Reshaping a nanobody against an ImmA/IrrE family metallo-endopeptidase

We began with a 123-residue nanobody modelled against a strand and neighbouring loops of an ImmA/IrrE family metallo-endopeptidase from Agathobaculum desmolans. Every structure and binding effect I describe was computed rather than measured.

The target: MQKISKKPLPSAIEQIRLDLKSGSADYASAVERLLAECSVPAVPGVTPVVAIAERLGFGVYSANFKNADAVCTMCDAFSPVKPFNQRRVIVVNANEQAIGKQLAIAHELGHFMLHCSDTHEFYERLPKELHSGRRSQQEDEANRFATELLMPKRAVRVALEDLQFSLMSVKACFLSKTFLVSEKMALKRLEEIENL

The starting design: QVQLVESGGGLVQAGGSLRLSCAASGFTFEGKIMGWYRQAPGKEREFVAAIDLTSGITYYADSVKGRFTISRDNAKNTVYLQMNSLKPEDTAVYYCAVMDEDSYSDDDDDTYWGQGTQVTVSS

Here is the predicted structure of the unmutated complex.
Amino acid sequence: MQKISKKPLPSAIEQIRLDLKSGSADYASAVERLLAECSVPAVPGVTPVVAIAERLGFGVYSANFKNADAVCTMCDAFSPVKPFNQRRVIVVNANEQAIGKQLAIAHELGHFMLHCSDTHEFYERLPKELHSGRRSQQEDEANRFATELLMPKRAVRVALEDLQFSLMSVKACFLSKTFLVSEKMALKRLEEIENL
Amino acid sequence: QVQLVESGGGLVQAGGSLRLSCAASGFTFEGKIMGWYRQAPGKEREFVAAIDLTSGITYYADSVKGRFTISRDNAKNTVYLQMNSLKPEDTAVYYCAVMDEDSYSDDDDDTYWGQGTQVTVSS
């Protein structure tokens, strides 16, 4: 049986990818466009990263990886990848907690939007901790995109409407629970949005 | 030569359970992955679960994770799919397959398929 990509990407999605790569769109505006294309409302809540990945042509799978260092793998391959028979594949470690799975999938979607192309294959193995202790520019870009995807600026502002006089720790805790992200990530995002 | 015989399909009510079996012969298990795939009417065949027969690593589609469990019995050369909390959308013909663990080729000649077993989940 021949293996073929299941769906072509919508032209609007391809345009977002082109705009990101050329620098004509920032990550926040690109994420807003992506969420709109996936019919995700600009309200507080958990970003449906699996549904978004599937809209982008990814199969999303889980595995009980033996190496506890691995959180997630992703590929964008020319040929279908066994055993999944998909060319776009995300595999999440079954042992990761929900917050970790959410971030891992968002991170890999960042790579897809920023670093994948039709001219080469892309393979990513996301460790729990950085190998060698250093981060690459591509990893920083993917993390930036993941932050925008998981905590969209407009949705964060709506979530904080009734907390404007609350302590930063209370706001960060609320954002962490509302968006299913770590408190550390939520605090950093809060500082960004409040220009601190 | 390579033979895969599925059994265990049938009709079950939503919330129920079934156990599929795939008896395998005609190949050496080392370096192989065995898996379950399903095809509903009018849809493409989709991946459900797989087990790497060397490493023991199991893989699941997100839609079945937590409900389905793949396992093996090397003494019987059989792979099982325990399906719990069945939903009407699990209705499909389920196929067992075997393939090489390290295949980066998309050559279908390296994948062997069983005949399929029907699973029907009523609401």
């Amino acid at each position: 049986m021949q293996k073929i990509s299941k769906k072509p990407l919508p032209s609007a999605i391809e345009q977002i990818r082109l705009d990101l790569k050329s620098g004509s769109a920032d990550y926040a505006s690109a994420v807003e466009r992506l969420l709109a294309e996936c019919s995700v409302p600009a309200v507080p809540g958990v970003t449906p990263v699996v549904a978004i990945a599937e809209r982008l042509g990814f199969g999303v799978y889980s595995a009980n990886f033996k190496n506890a260092d691995a959180v997630c793998t992703m590929c964008d391959a020319f040929s279908p990848v066994k055993p999944f028979n998909q060319r776009r594949v995300i595999v999440v470690n079954a042992n990761e907690q929900a917050i970790g799975k959410q971030l891992a999938i968002a991170h890999e979607l960042g790579h897809f939007m920023l670093h994948c192309s039709d001219t080469h294959e892309f393979y990513e193995r996301l460790p729990k901790e950085l190998h060698s202790g250093r981060r690459s520019q591509q990893e920083d870009e993917a993390n930036r995109f993941a932050t925008e995807l998981l905590m969209p600026k407009r949705a964060v502002r709506v979530a904080l409407e009734d907390l404007q006089f609350s302590l930063m720790s209370v706001k960060a805790c609320f954002l962490s629970k509302t968006f299913l992200v770590s408190e550390k990530m939520a605090l950093k995002r809060l500082e960004e949005i409040e220009n601190l | 030569q390579v033979q895969l015989v599925e059994s265990g399909g049938g009709l079950v009510q939503a919330g129920g359970s079934l156990r599929l079996s795939c008896a395998a012969s005609g190949f050496t298990f080392e370096g192989k992955i065995m898996g379950w795939y399903r095809q509903a009417p009018g849809k493409e065949r989709e991946f459900v679960a797989a087990i790497d027969l060397t490493s023991g690593i199991t893989y699941y589609a997100d839609s079945v994770k937590g409900r389905f469990t793949i396992s093996r019995d090397n003494a019987k050369n059989t792979v099982y799919l325990q399906m719990n909390s069945l939903k009407p959308e699990d209705t499909a013909v389920y196929y067992c397959a075997v393939m090489d663990e390290d295949s980066y080729s998309d050559d279908d000649d390296d994948t062997y398929w069983g005949q399929g077993t029907q699973v029907t989940v009523s609401s």

Residues are numbered sequentially along each chain, not by an antibody scheme. The binder's T58, Y60 and D62 paired backbone to backbone with the target's N64, S62 and V60. Nearby, binder residues including F47, Y59 and M99 gathered around the target's loop of K82, P83 and F84. Each round started from the best design so far, which I'll call the baseline.

1. Y59F, S105A and D107Q yielded a binder predicted to grip the target far less firmly than the baseline. In CDR2, Y59 had rested against target A63 and F84; in CDR3, S105 had grazed target K82 and D107 had no lasting contact. The variant could not be placed reliably. I suspected the lost tyrosine hydroxyl, but these changes were not separated.

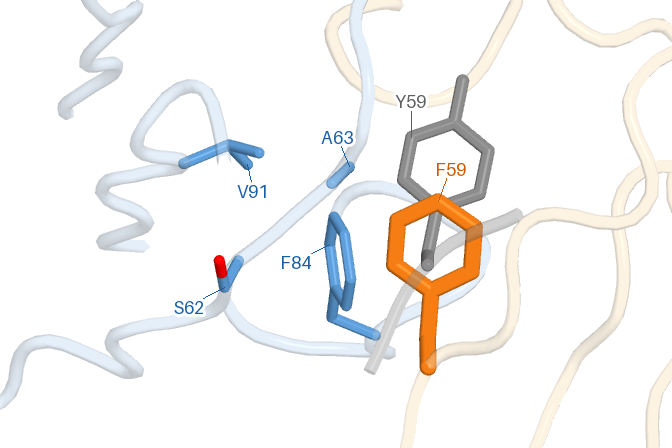
Y59F beside target S62, A63, F84 and V91, with the old side chain gray, the new one orange and the target's residues blue. Each close-up shows one of several predicted models, with close polar atoms joined by dashes; a bond that most other predictions lack is treated as absent in the text.

2. If I had to sum up the prediction for Y59W in a word, it'd be worse, and by a lot. Tyrosine's fit against target A63 and F84 gave way to no dependable arrangement, perhaps because tryptophan's double ring was too bulky.

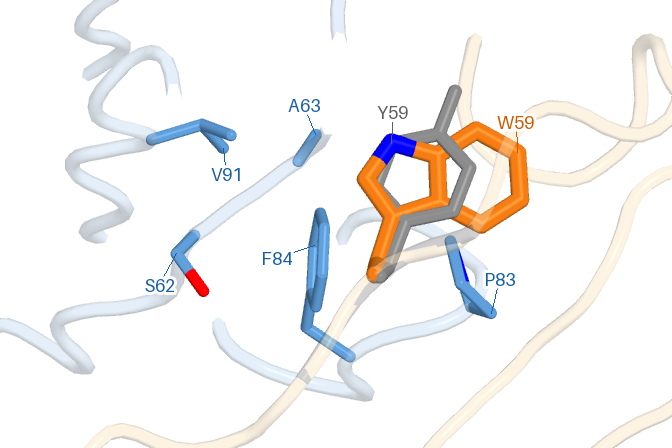
Y59W laid onto the baseline's pose, near target S62, A63, P83 and F84.

3. For the S103G variant, predicted binding persisted about unchanged. This CDR3 position brushed target K82 with or without a side chain, so the serine apparently contributed little here. The baseline stayed.

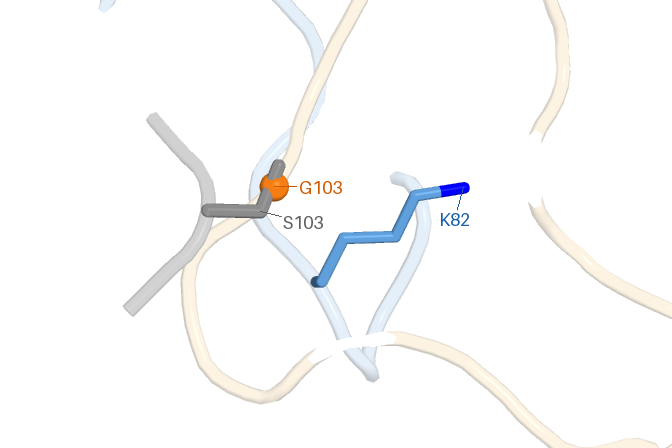
S103G beside target K82.

4. S103K against the baseline, in computed binding, was roughly a tie. Serine had skimmed only target K82, while lysine also skimmed P80 and V81. Binder Y104 gained packing against target Y123, but binder T111 lost its hydrogen bond to K82. Those effects may have cancelled, and the change was dropped.

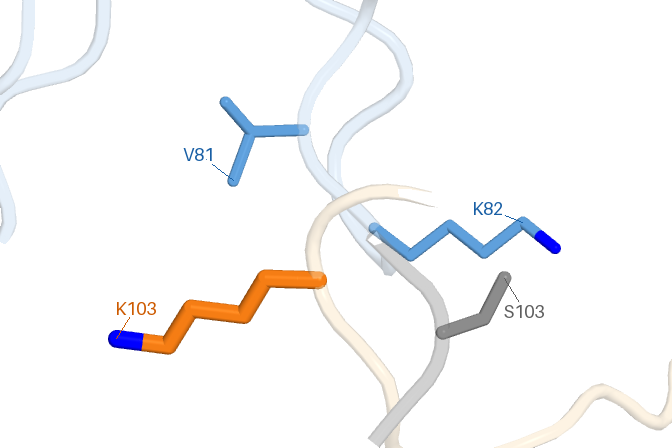
S103K near target V81 and K82, with the old binder laid onto the new pose.

5. Carrying D107W, the binder was predicted to be little different from the baseline. The CDR3 aspartate had no regular partner, whereas tryptophan lay against target K82, P83 and N85 and hydrogen-bonded to N85. Target K82 also gained a bond to binder D100's backbone and lost the one to T111. Extra contact brought no clear benefit, and the change was left behind.

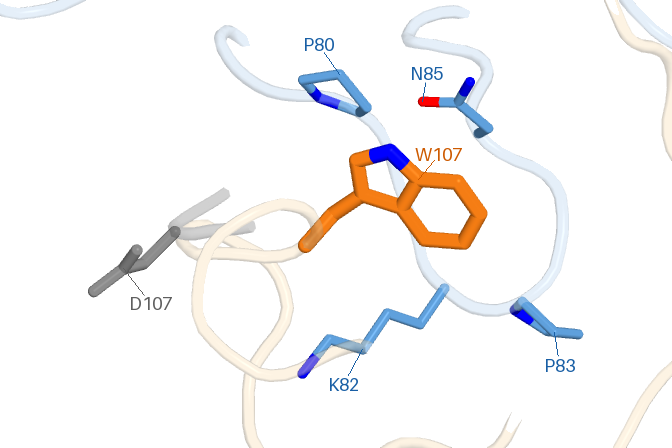
D107W near target P80, K82, P83 and N85, with the old binder laid onto the new pose.

6. D108E gave a binder expected to hold on about as firmly as the baseline. Neither acid engaged the target consistently from this CDR3 position, so lengthening it presumably mattered little. D108 stayed.

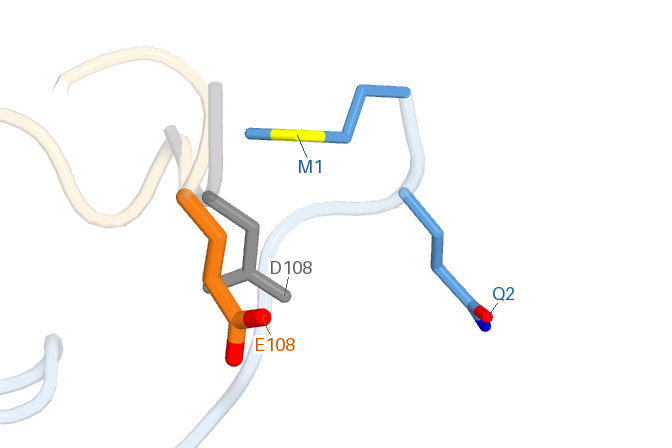
D108E with target M1 and Q2.

7. My verdict on I57Y with Y59M, going by the prediction, was much worse. Binder I57 had leaned on target K66, and Y59 on target A63 and F84; afterwards no trustworthy placement emerged. Extra bulk at 57 or the missing ring at 59 could have been responsible.

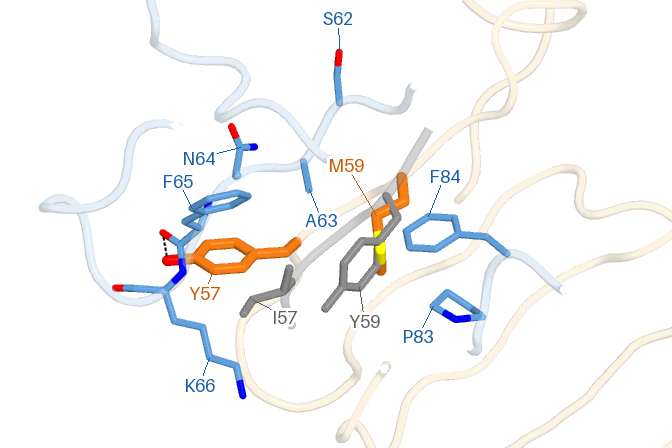
I57Y and Y59M near target A63, N64, K66 and F84.

8. For the variant with S55Y, S105Y and D108N, modelled binding deteriorated sharply. In CDR2, S55's backbone had hydrogen-bonded to target K66, while the two CDR3 residues had made little or no contact. The new rings may have been hard to accommodate, but the complex was too uncertain to tell.

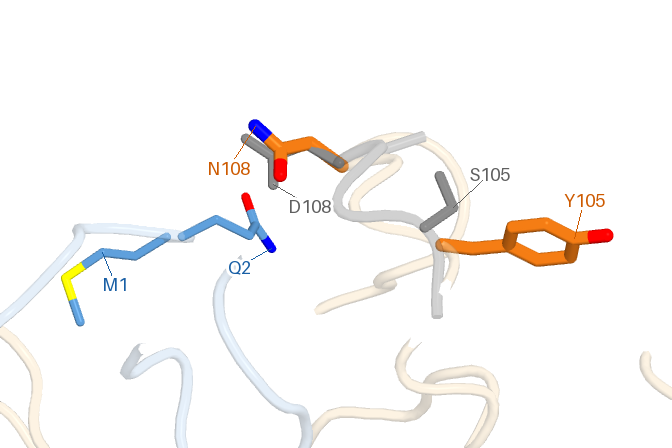
S105Y and D108N with target M1 and Q2.

9. With S55M, G56S and T58R set against the baseline, the predicted advantage went heavily to the baseline. These CDR2 changes preserved the backbone bonds to target K66 and N64, and position 56 still made only glancing contact. Arginine lay against N64 but lost threonine's side-chain hydrogen bond to it. Such modest differences did not explain so large a drop.

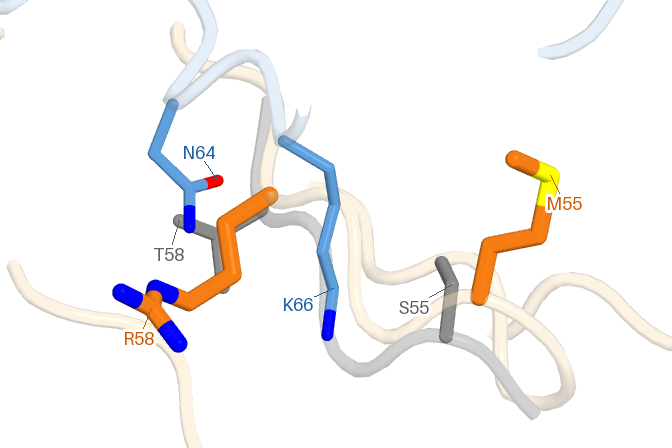
T58R and S55M beside target N64 and K66.

10. Carrying T58I, S105A and D106F, the design was predicted to bind more strongly, and it became the baseline. In CDR3, D106 had lacked a stable contact; F106 spread over target P80, V81, K82, P83 and N85 and paired its backbone with P80's. Aromatic rings suit proline-rich surfaces, making this my likeliest explanation, though it was never isolated. A105 only brushed the loop, and I58 kept the backbone bonds to target N64 without the side-chain one. The whole binder shifted too: its Y59 reached target P83, and its D62 settled against target V60 and formed a salt bridge with K101. Binder K65 no longer sat near K101's like charge, while binder I33 and T111 let go of P83 and K82, respectively.

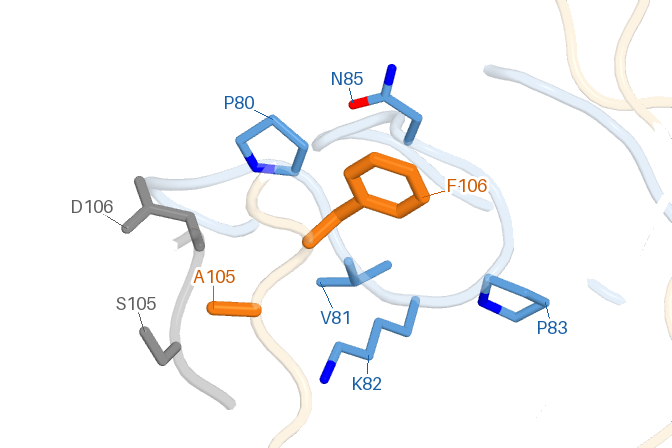
D106F and S105A near target P80, V81, K82, P83 and N85, with the old binder laid onto the new pose.

11. Y104T yielded a binder computed to grip more firmly than that new baseline, and it was carried forward. Both residues made the same backbone pairing from CDR3 to target K82, so the contacts left the gain unexplained. Threonine may simply have suited the loop's shape.

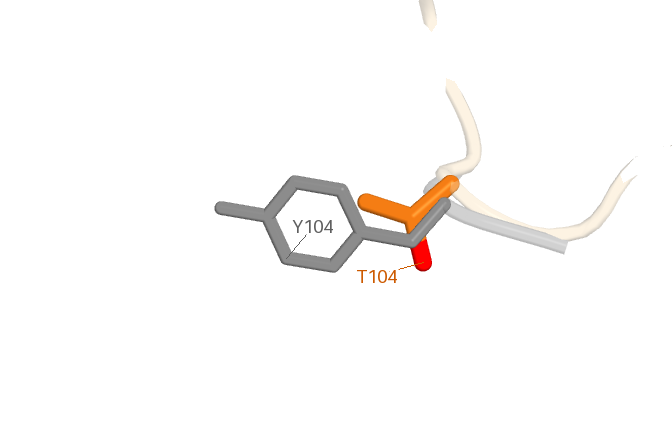
Y104T, with no target residue close enough to be drawn.

12. Summing up S55N, I57A and T104V, I'd call the prediction far worse. Position 55 still only grazed target K66, and V104 kept its backbone bond while adding contact with target V81. But A57 gave up isoleucine's packing on K66, binder I58 lost a backbone bond to target N64, and the salt bridge to target K101 vanished. Shrinking residue 57 plausibly loosened that whole stretch, though it was not tested alone.

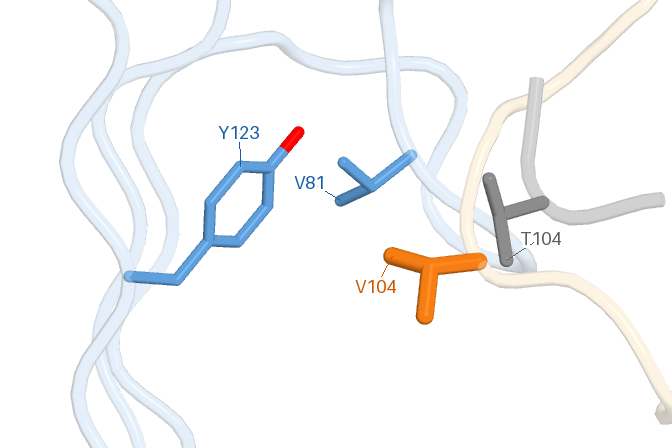
T104V near target V81 and Y123.

13. For I57Y with F106Y, expected binding fell steeply. Binder I57 had rested on target K66 and F106 had covered the loop around target P83, but the variant found no convincing position. I57Y had also featured in round seven's decline, so I could not pin this on the new hydroxyl at 106.

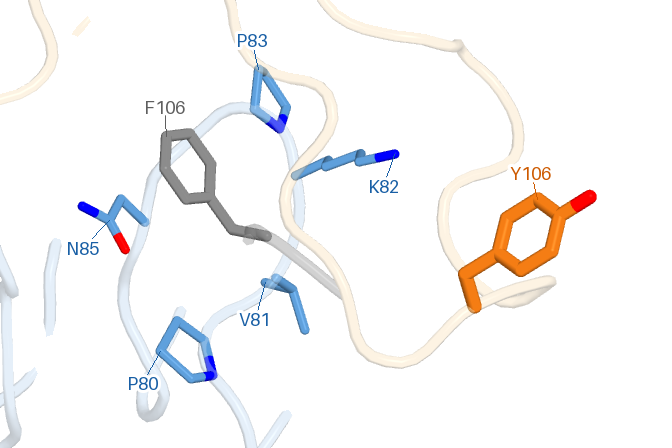
F106Y laid onto the baseline's pose, near target P80, V81, K82, P83 and N85.

14. For A50G and S103G versus the baseline, the predicted advantage went to the variant, and both were kept. In CDR2, G50 gave up alanine's contact with target P83. G103 lost the hydrogen bonds that serine by then made to target K82, while binder D102's backbone gained one. Glycine may have let the loops settle differently. S103G alone had been neutral, but on an earlier baseline, so the credit remained unassigned.

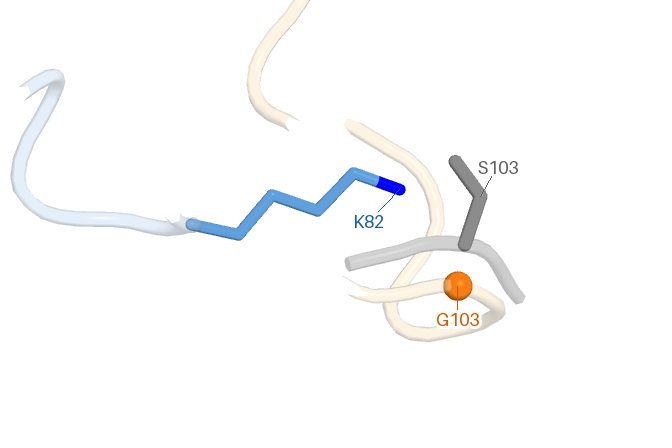
S103G next to target K82.

15. Carrying I58P and F106H, the design was predicted to be a much weaker binder than the baseline. I58 had paired with target N64 and F106 had covered the loop from target P80; now no credible fit appeared. Proline lacks the backbone NH used in strand pairing, and histidine is more polar than phenylalanine, so either could have hurt.

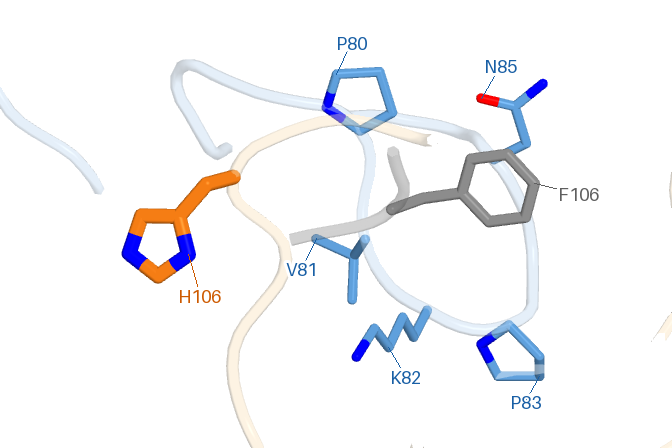
F106H laid onto the baseline's pose, near target P80, V81, K82, P83 and N85.

The best design came from round fourteen. It carried A50G, T58I, S103G, Y104T, S105A and D106F, and was predicted to bind far better than the start, with a confidently modelled interface.

Its sequence: QVQLVESGGGLVQAGGSLRLSCAASGFTFEGKIMGWYRQAPGKEREFVAGIDLTSGIIYYADSVKGRFTISRDNAKNTVYLQMNSLKPEDTAVYYCAVMDEDGTAFDDDDTYWGQGTQVTVSS

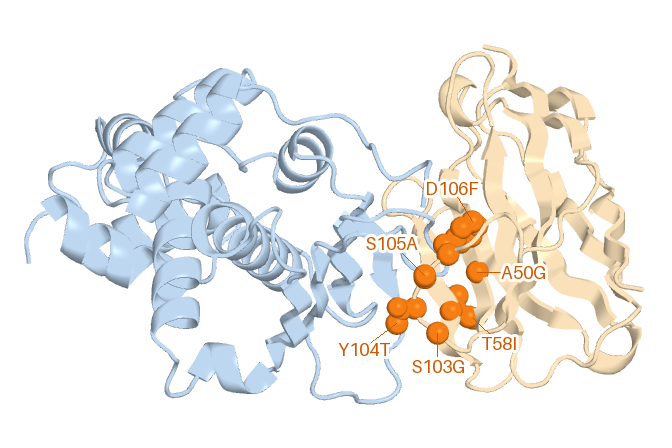
The whole final complex, with the target pale blue, the binder pale orange and side chains that differ from the start as orange spheres.

So what did this target want? Along its strand, the predictions favored backbone pairing from binder positions 58, 60 and 62, with isoleucine at 57 against target K66 and an acid at 62 facing target K101. Around the target's proline-rich loop, they favored the binder's aromatic F47, Y59 and F106, supported by Y37 and M99. Target K82 was held by the binder's backbone at 100, 102 and 104, where threonine was preferred to tyrosine.

The predictions argued against replacing binder I57 or Y59, and against variants with larger residues at 55, proline or arginine at 58, or more polar rings at 106. Of those changes, only Y59W was tested alone, so take the rest as warnings about combinations.